Student: An exposed phenylalanine marks this site on the target, the alphaproteobacterial sulfurtransferase TusA.

The target sequence is: MKHRAYVRIMDLEIDALGLLCPLPVLRLRKRMEPLQSGAEVRLIADDPAAIVDVPHFCNESGHSFVGMTEKNGQLEFIIRKG

The starting nanobody is: EVQLVESGGGVVQPGGSLRLSCAASGFPLSYYAMEWVRQAPGKGPEWVSSITADGSETLYADSVKGRFTISRDNSKNTLYLQMNSLRPEDTALYYCARGRGFLSGGPSAFLDYSSQGTLVTVSS

Folding the sequences together gives this model.
Amino acid sequence: MKHRAYVRIMDLEIDALGLLCPLPVLRLRKRMEPLQSGAEVRLIADDPAAIVDVPHFCNESGHSFVGMTEKNGQLEFIIRKG
Amino acid sequence: EVQLVESGGGVVQPGGSLRLSCAASGFPLSYYAMEWVRQAPGKGPEWVSSITADGSETLYADSVKGRFTISRDNSKNTLYLQMNSLRPEDTALYYCARGRGFLSGGPSAFLDYSSQGTLVTVSS
Repeated sequence: MKHRAYVRIMDLEIDALGLLCPLPVLRLRKRMEPLQSGAEVRLIADDPAAIVDVPHFCNESGHSFVGMTEKNGQLEFIIRKG
Repeated sequence: EVQLVESGGGVVQPGGSLRLSCAASGFPLSYYAMEWVRQAPGKGPEWVSSITADGSETLYADSVKGRFTISRDNSKNTLYLQMNSLRPEDTALYYCARGRGFLSGGPSAFLDYSSQGTLVTVSS
């Protein structure tokens, strides 16, 4: 089976490249504050600590951690506001 | 390396049940949204179901809602599809895939995929 491409428009995209722990999650938290429940967020980061920190933040804050992918050495996280 | 291996397919009568498994190796399943996709003979791929990395949300194609249940056990690095009330139109090759996002009623983009799949045949 070959991949099927489907481009998804997010409610918010957050650029956290170059930021180190704890800054990617702090930016995520701040930028998510005005969003309504069910909003979808894409966070782009390159600090490997985000692999642990982002799912932990989602769990503590009641958001859904949809998943992660790696793209060109960068990490992409998809979150749904709870 | 990164591998997804499906199992649990077979021949079953209409109204029957099967449970598919997808064993992942080479990566932690817990970081990724996962999906089931099926391909019936002579047709293109059809998205069946998705589940978030943390298991908190699931989505189903309308054709399977109420009959199929996606689940995951991240401690066993395994994805499941429970299929109940099977119909002849469910006959297909079923495979699991890593998704890039949780899509409402549509396939995920840019999947890392299994190349094998498991065959489900529903026939009286």

How do they meet?

Tutor: Numbering each chain sequentially, the binder's CDR2 hydrogen-bonds to the target strand around that residue, Phe65, while CDR1 lies against target Ile51 and Met68. All structures and binding outcomes here are computed, not measured. The parent sequence means the best design so far.

Student: The first trial combines E57T, R100K and F102P. Binder Glu57 contacts target Ser64 and Arg80, Arg100 pairs with target Glu76, and Phe102 grazes target Arg8. Is predicted binding up, down or flat?

Tutor: Down. No reliable pose emerges. Losing the Glu57 salt bridge may contribute, but the mutations are not separated.

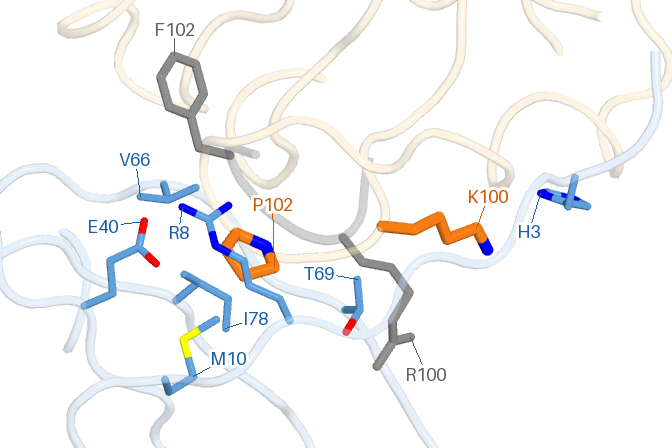
F102P and R100K overlaid on the parent's pose near target Arg8, Met10 and Ile78, with old side chains gray, new ones orange and target residues blue. In every panel, a dashed line is a polar contact in that particular model; the text follows the consensus of the predictions, so the two can differ.

Student: Next come S104R, F110Y and L111F, in the binder's long loop. Ser104 has no stable partner, Phe110 rests on target Ala5, and Leu111 brushes target His3. Up, down or flat in the prediction?

Tutor: Up, so all three join the parent sequence. Arg104 hydrogen-bonds through its backbone to target Arg8, Tyr110 keeps the Ala5 contact, and Phe111 packs against target Met1 and His3. The added contacts plausibly help together.

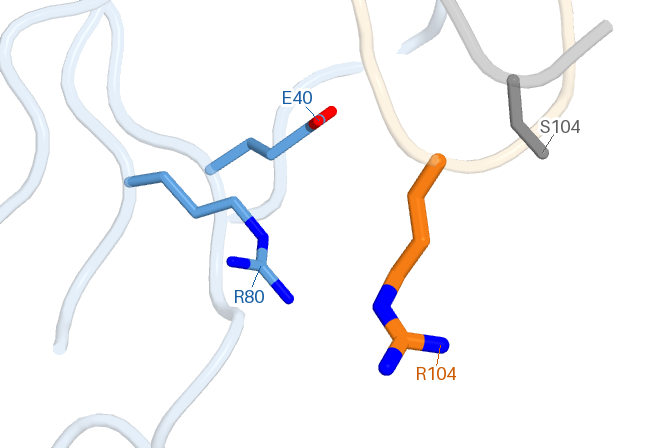
S104R with target Glu40 and Arg80.

Student: Take Y31F, A33S and D54G. Binder Tyr31 contacts target Ile51 and Met68, Ala33 skims target Val66 and Gly67, and Asp54 hydrogen-bonds to target Phe65. Might this variant bind more poorly?

Tutor: Yes, much poorer binding is expected, and its placement is uncertain. Glycine removes a hydrogen-bonding side chain and adds flexibility, which could loosen CDR2.

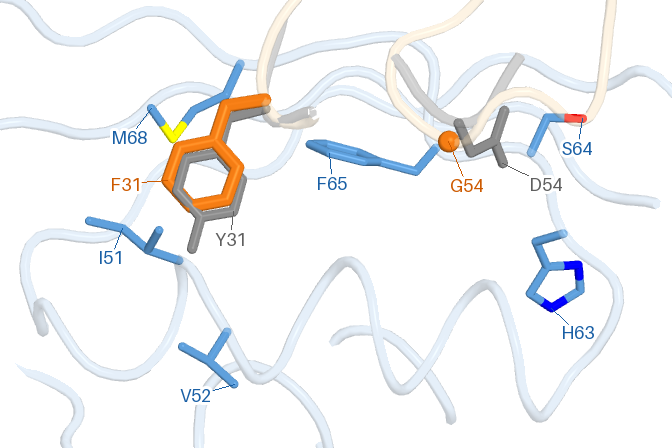
Y31F and D54G with target Ile51, Phe65 and Met68.

Student: What affinity change is expected for S30K, R100S and F102P? Binder Ser30 grazes target Phe65, and Phe102 grazes target Arg8 and Glu40. Arg100 contacts target Glu76 and Ile78 but sits near the target's like-charged Arg42.

Tutor: A predicted increase, and all three are kept. The pose shifts: Pro102 settles against target Met10 and Ile78, while Lys30 and Ser100 make only glancing contacts. Less repulsion and a stiffer loop may outweigh the lost salt bridge. F102P also appeared in a losing combination, so it cannot simply take the credit.

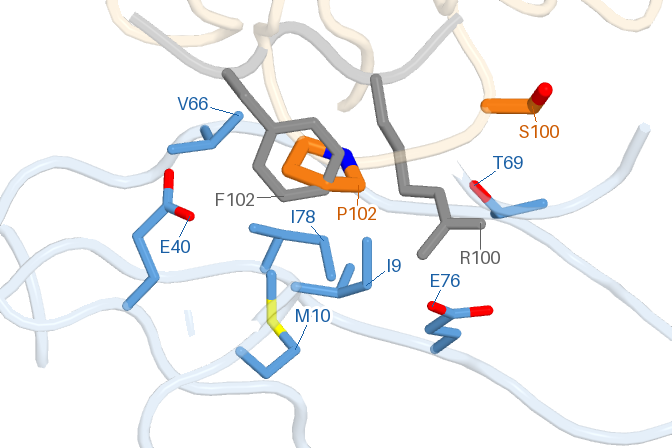
R100S and F102P with target Met10, Glu76 and Ile78.

Student: Evaluate A53Y, S100H and S108D. Binder Ala53 pairs with the backbone of target Phe65 and Val66, Ser100 brushes target Thr69, and Ser108 has no regular partner. Better, worse or equivalent?

Tutor: A far worse binder is predicted, with no dependable pose. Backbone pairing needs a close approach, which a bulky tyrosine might obstruct.

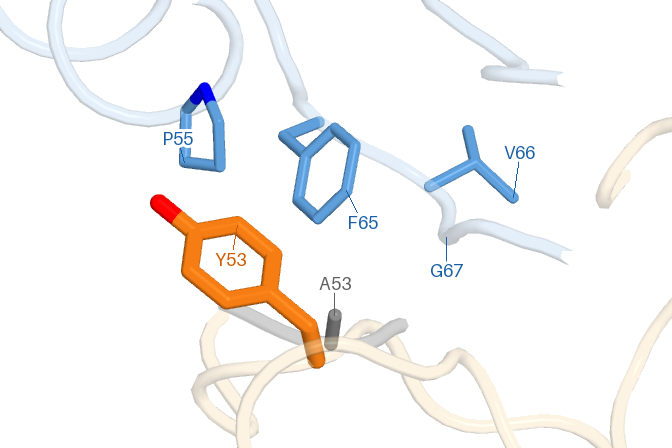
A53Y with target Pro55, Phe65 and Val66.

Student: Binder Tyr31 lies against Ile51 and Pro55 on the target's helix. Does Y31A alone compromise binding relative to the parent sequence?

Tutor: Yes, severely, in the prediction. Ala31 keeps the backbone hydrogen bond to target Met68 and packs there, but loses the helix contacts. The large ring probably covers a hydrophobic patch that a methyl group cannot.

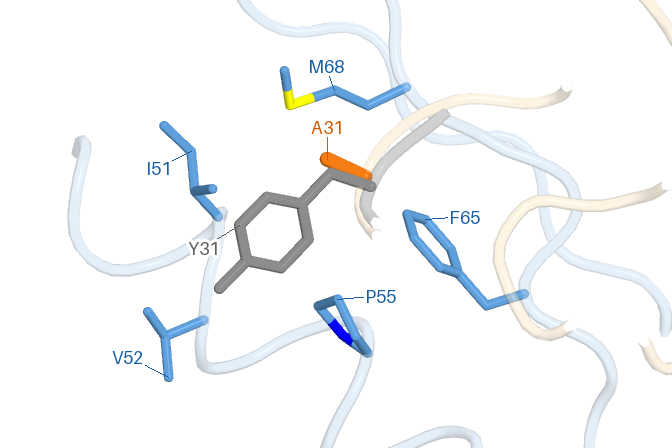
Y31A with target Ile51, Pro55 and Met68.

Student: Now A33N, E57Y and S108Y. Binder Ala33 skims target Val66 and Gly67, Glu57 bonds to target Ser64 and Arg80, and Ser108 is unengaged. Does modelled binding go up, down or stay flat?

Tutor: Far down. Without a trustworthy pose, contacts cannot explain it, though crowding at 33 and the lost charge at 57 are candidates.

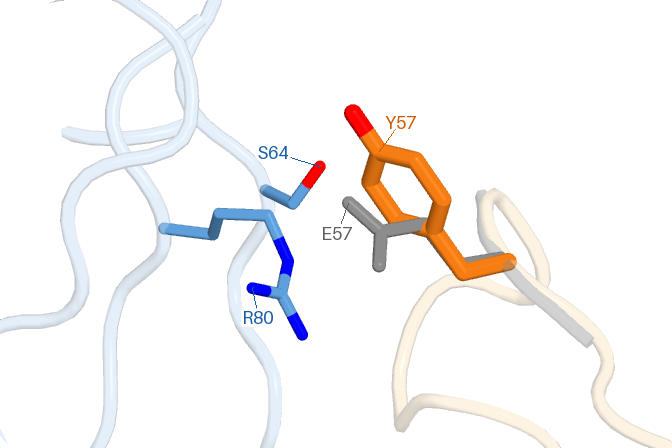
E57Y overlaid on the parent's pose, with target Ser64 and Arg80.

Student: Binder Tyr32, in CDR1, rests on target Met68. Up, down or flat after Y32L?

Tutor: Predicted binding is down. The pose shifts and Leu32 hardly reaches Met68, suggesting that a broad aromatic face suits this methionine better than a branched side chain.

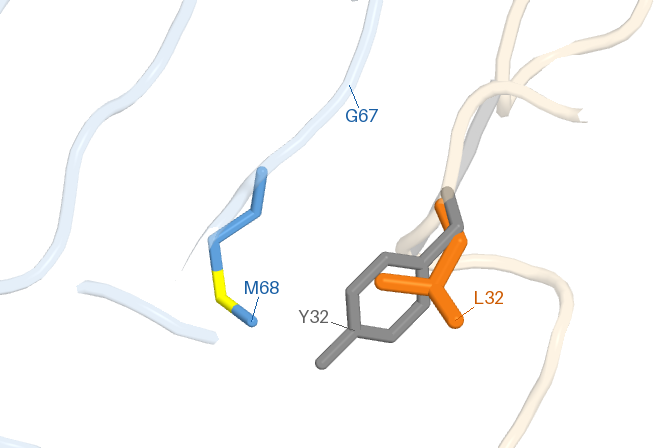
Y32L with target Gly67 and Met68.

Student: Binder Ala109 makes no lasting target contact. Might A109L be expected to bind more poorly?

Tutor: No, it is predicted to bind better, and it is carried forward. Leu109 only brushes target His3, but the pose shifts. Binder Pro102 trades target Met10 for a backbone hydrogen bond to target Arg80, and binder Leu103 packs against target Arg8 and Glu40. The benefit seems indirect, through reseating of the loop.

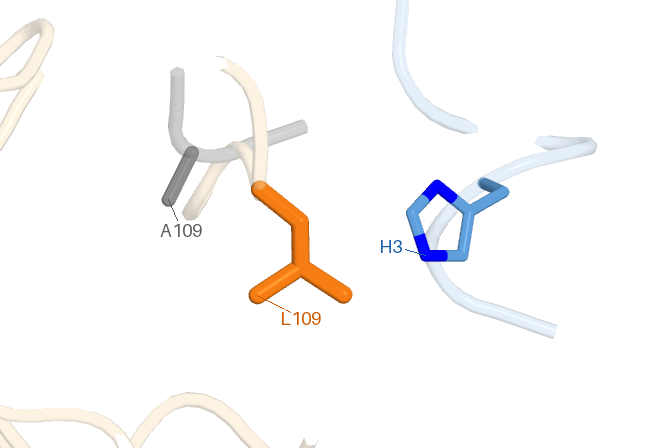
A109L with target His3.

Student: Consider D54R, S100V and G106M. Binder Asp54 holds target Phe65, Ser100 grazes target Arg8 and Val66, and the Gly106 backbone bonds to that same arginine. What is the expected affinity change?

Tutor: A large predicted decrease. Met106 packs against Arg8, but Arg54 and Val100 touch the target only lightly, and binder positions 53 and 54 both lose their backbone bonds to Phe65. Disrupted strand pairing is a likely contributor.

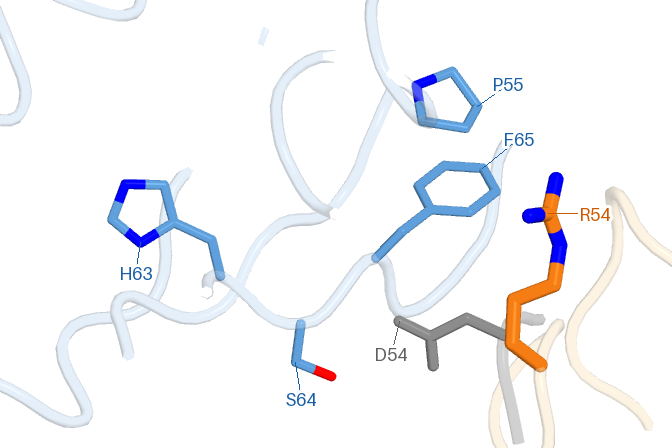
D54R with target Pro55, Ser64 and Phe65.

Student: This trial has E57Y by itself. Binder Glu57 hydrogen-bonds to target Ser64 and forms a salt bridge with target Arg80. Better binder, worse or equivalent?

Tutor: Worse, as modelled. Tyr57 packs against Arg80 and hydrogen-bonds to it, but the salt bridge and Ser64 bond are gone. A neutral ring apparently replaces the carboxylate only in part.

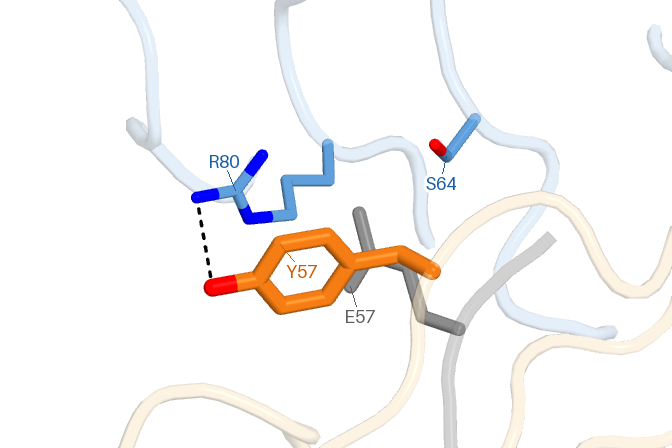
E57Y with target Ser64 and Arg80.

Student: Binder Thr52, in CDR2, sits against target Val66. Does T52N compromise binding?

Tutor: Yes, the predicted loss is large. Asn52 still meets Val66, yet binder Ala53 and Asp54 lose their backbone bonds to target Phe65. Threonine may hold its neighbours in the shape needed for pairing.

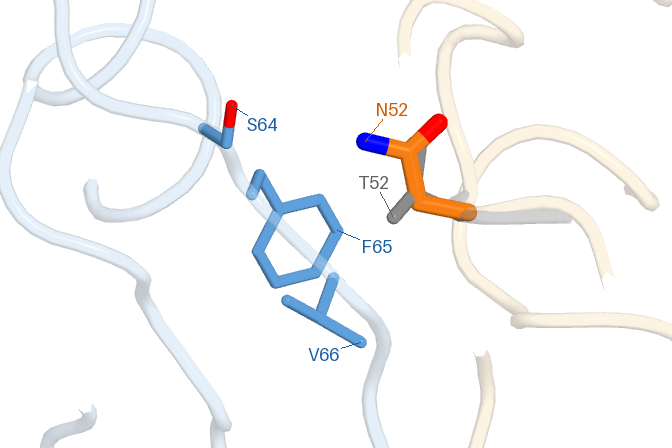
T52N with target Ser64, Phe65 and Val66.

Student: What about Y32F, T52S and L103T? Binder Tyr32 now contacts target Met68 and hydrogen-bonds to target Glu70. Thr52 and Leu103 share target Val66, and Leu103 also covers target Arg8 and Glu40. Up, down or flat?

Tutor: Down, by prediction. Phe32 keeps Met68 and Ser52 keeps Val66, but the Glu70 bond disappears with the hydroxyl, and Thr103 merely skims the surface. Either loss could matter.

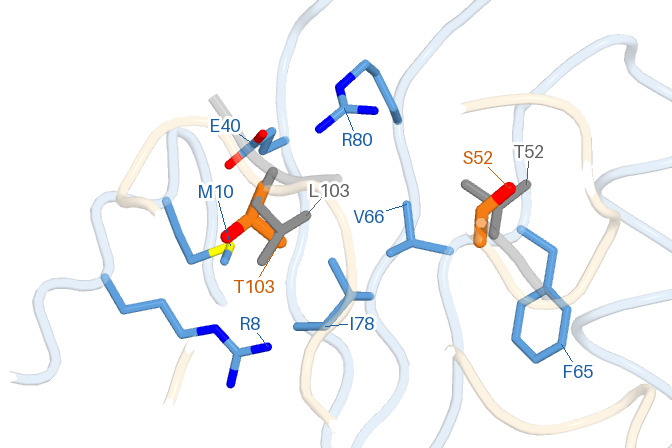
L103T and T52S with target Arg8, Glu40 and Val66.

Student: Then Y32T, P107I and L109T. Binder Tyr32 has those same partners, Pro107 has none, and Leu109 brushes target His3. Which way does computed binding go?

Tutor: Sharply down. Thr32 scarcely reaches target Met68, Ile107 stays unengaged, and Thr109 grazes target Arg4 and Ala5. Losing the ring fits the Y32L result, though the loop mutations may add to the cost.

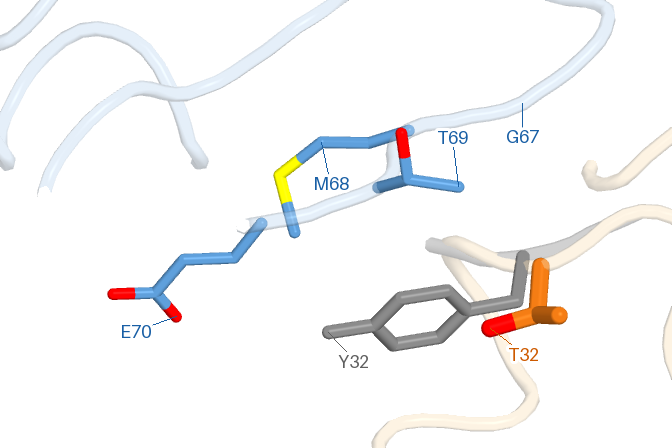
Y32T with target Met68 and Glu70.

Student: With K30G, T52S and G105S, might binding be poorer? Binder Lys30 and Gly105 lightly touch target Phe65 and Arg8 respectively, while Thr52 rests on target Val66.

Tutor: Yes, far poorer binding is expected. Gly30 and Ser52 retain similar contacts, and Ser105 has no stable one. However, the pose shifts, and binder Glu57, Pro102 and Leu103 lose interactions. Altered backbone preferences may be responsible, but no single mutation can be blamed.

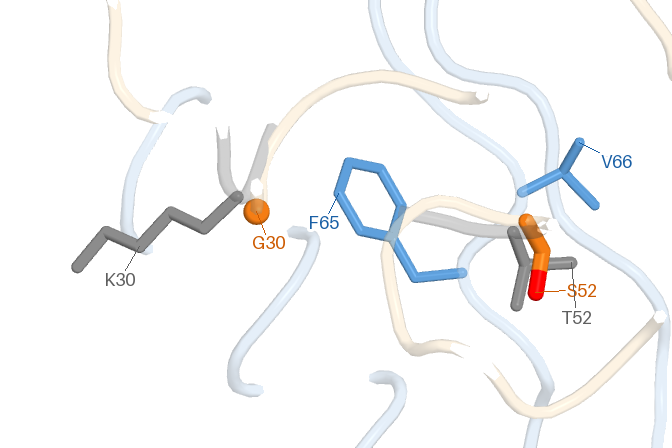
T52S and K30G with target Phe65 and Val66.

Student: Binder Arg104 now forms a salt bridge with target Asp11 and hydrogen-bonds to target Gly38 and Glu40. What affinity change is expected for R104G?

Tutor: A steep predicted decrease. Gly104 has no lasting contact, the pose moves, and neighbouring binder residues lose contacts too. Arginine's reach and charge probably anchor the loop to this acidic patch.

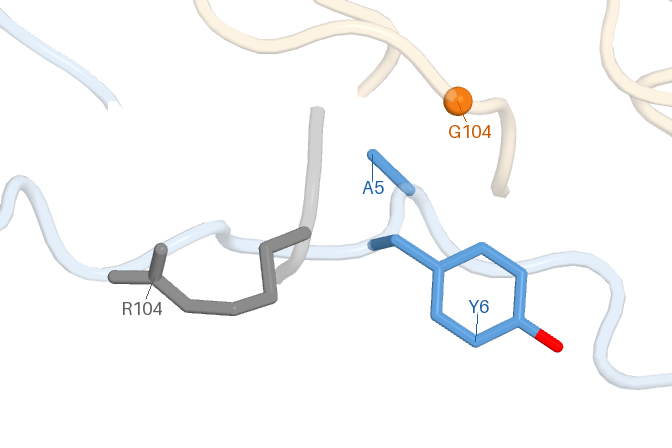
R104G, with the old binder overlaid on the new pose, and target Ala5 and Tyr6.

Student: Evaluate E57T alone, again replacing the binder glutamate that joins target Ser64 and Arg80. Better, worse or equivalent?

Tutor: A much worse binder, by prediction. Thr57 only grazes Arg80, and binder Ala53 loses its backbone bond to target Phe65. Threonine lacks both charge and reach, which may explain why it costs more than tyrosine.

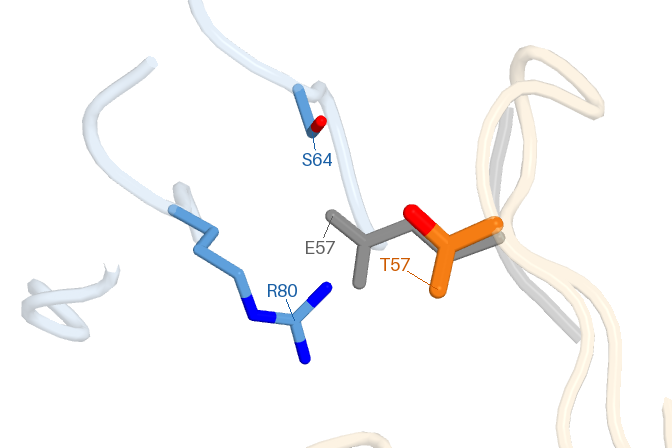
E57T with target Ser64 and Arg80.

Student: Do P102L, S108G and L109P compromise binding relative to the parent sequence? The binder's Pro102 backbone bonds to target Arg80, while Ser108 and Leu109 brush target Arg8 and His3 respectively.

Tutor: Yes, heavily, in the model. In a shifted pose, Leu102 packs against target Tyr6, Arg8 and Ile78, Gly108 is unengaged, and Pro109 skims target Arg4. Binder Leu103 and Arg104 lose interactions with target Glu40, so the new packing seems to come at the expense of loop placement.

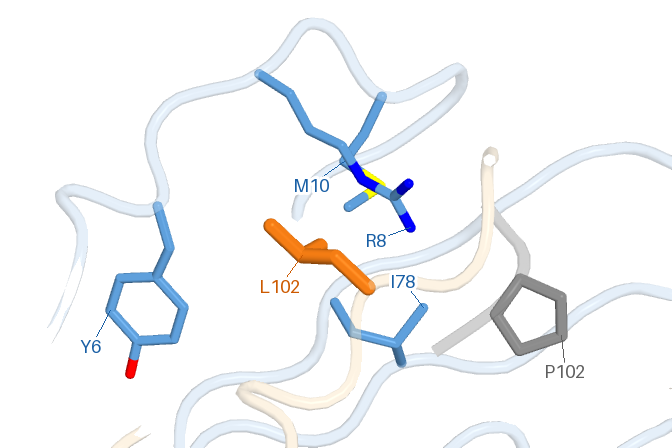
P102L, with the old binder overlaid on the new pose, and target Tyr6, Arg8 and Ile78.

Student: Which design is best overall?

Tutor: The one carrying S30K, R100S, F102P, S104R, A109L, F110Y and L111F. It is predicted to bind far better than the start, with a confidently modelled interface.

Its sequence is: EVQLVESGGGVVQPGGSLRLSCAASGFPLKYYAMEWVRQAPGKGPEWVSSITADGSETLYADSVKGRFTISRDNSKNTLYLQMNSLRPEDTALYYCARGSGPLRGGPSLYFDYSSQGTLVTVSS

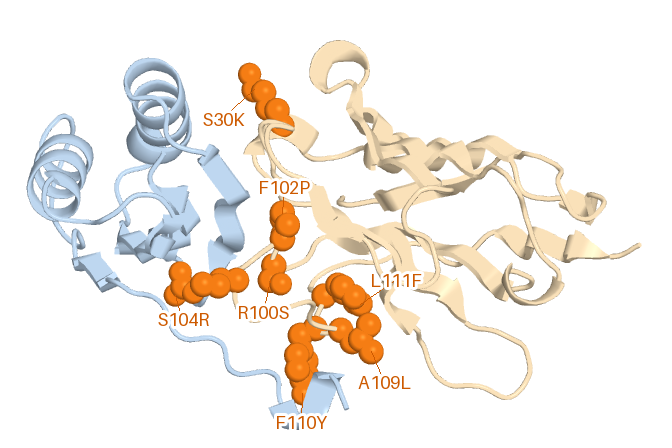
The whole final complex, with the target pale blue, the binder pale orange and side chains that differ from the start as orange spheres.

Student: So what does this target want from a binder?

Tutor: The predictions favor a CDR2 that pairs backbone to backbone with target Phe65 and Val66, using threonine at 52, a small alanine at 53 and aspartate at 54. A long acidic side chain at binder position 57 serves target Ser64 and Arg80. In CDR1 they favor tyrosines: at 31 against target Ile51 and Pro55, and at 32 against target Met68 and Glu70.

In the binder's long loop, they favor arginine at 104 facing target Asp11, and leucine at 109, apparently for positioning. Pro102 and hydrophobic Leu103 also seem useful, though that evidence comes from combined mutations. They argue against shrinking the CDR1 rings, removing the charge at 57 or 104, and crowding or reshaping CDR2, even when the new side chain keeps its own contact.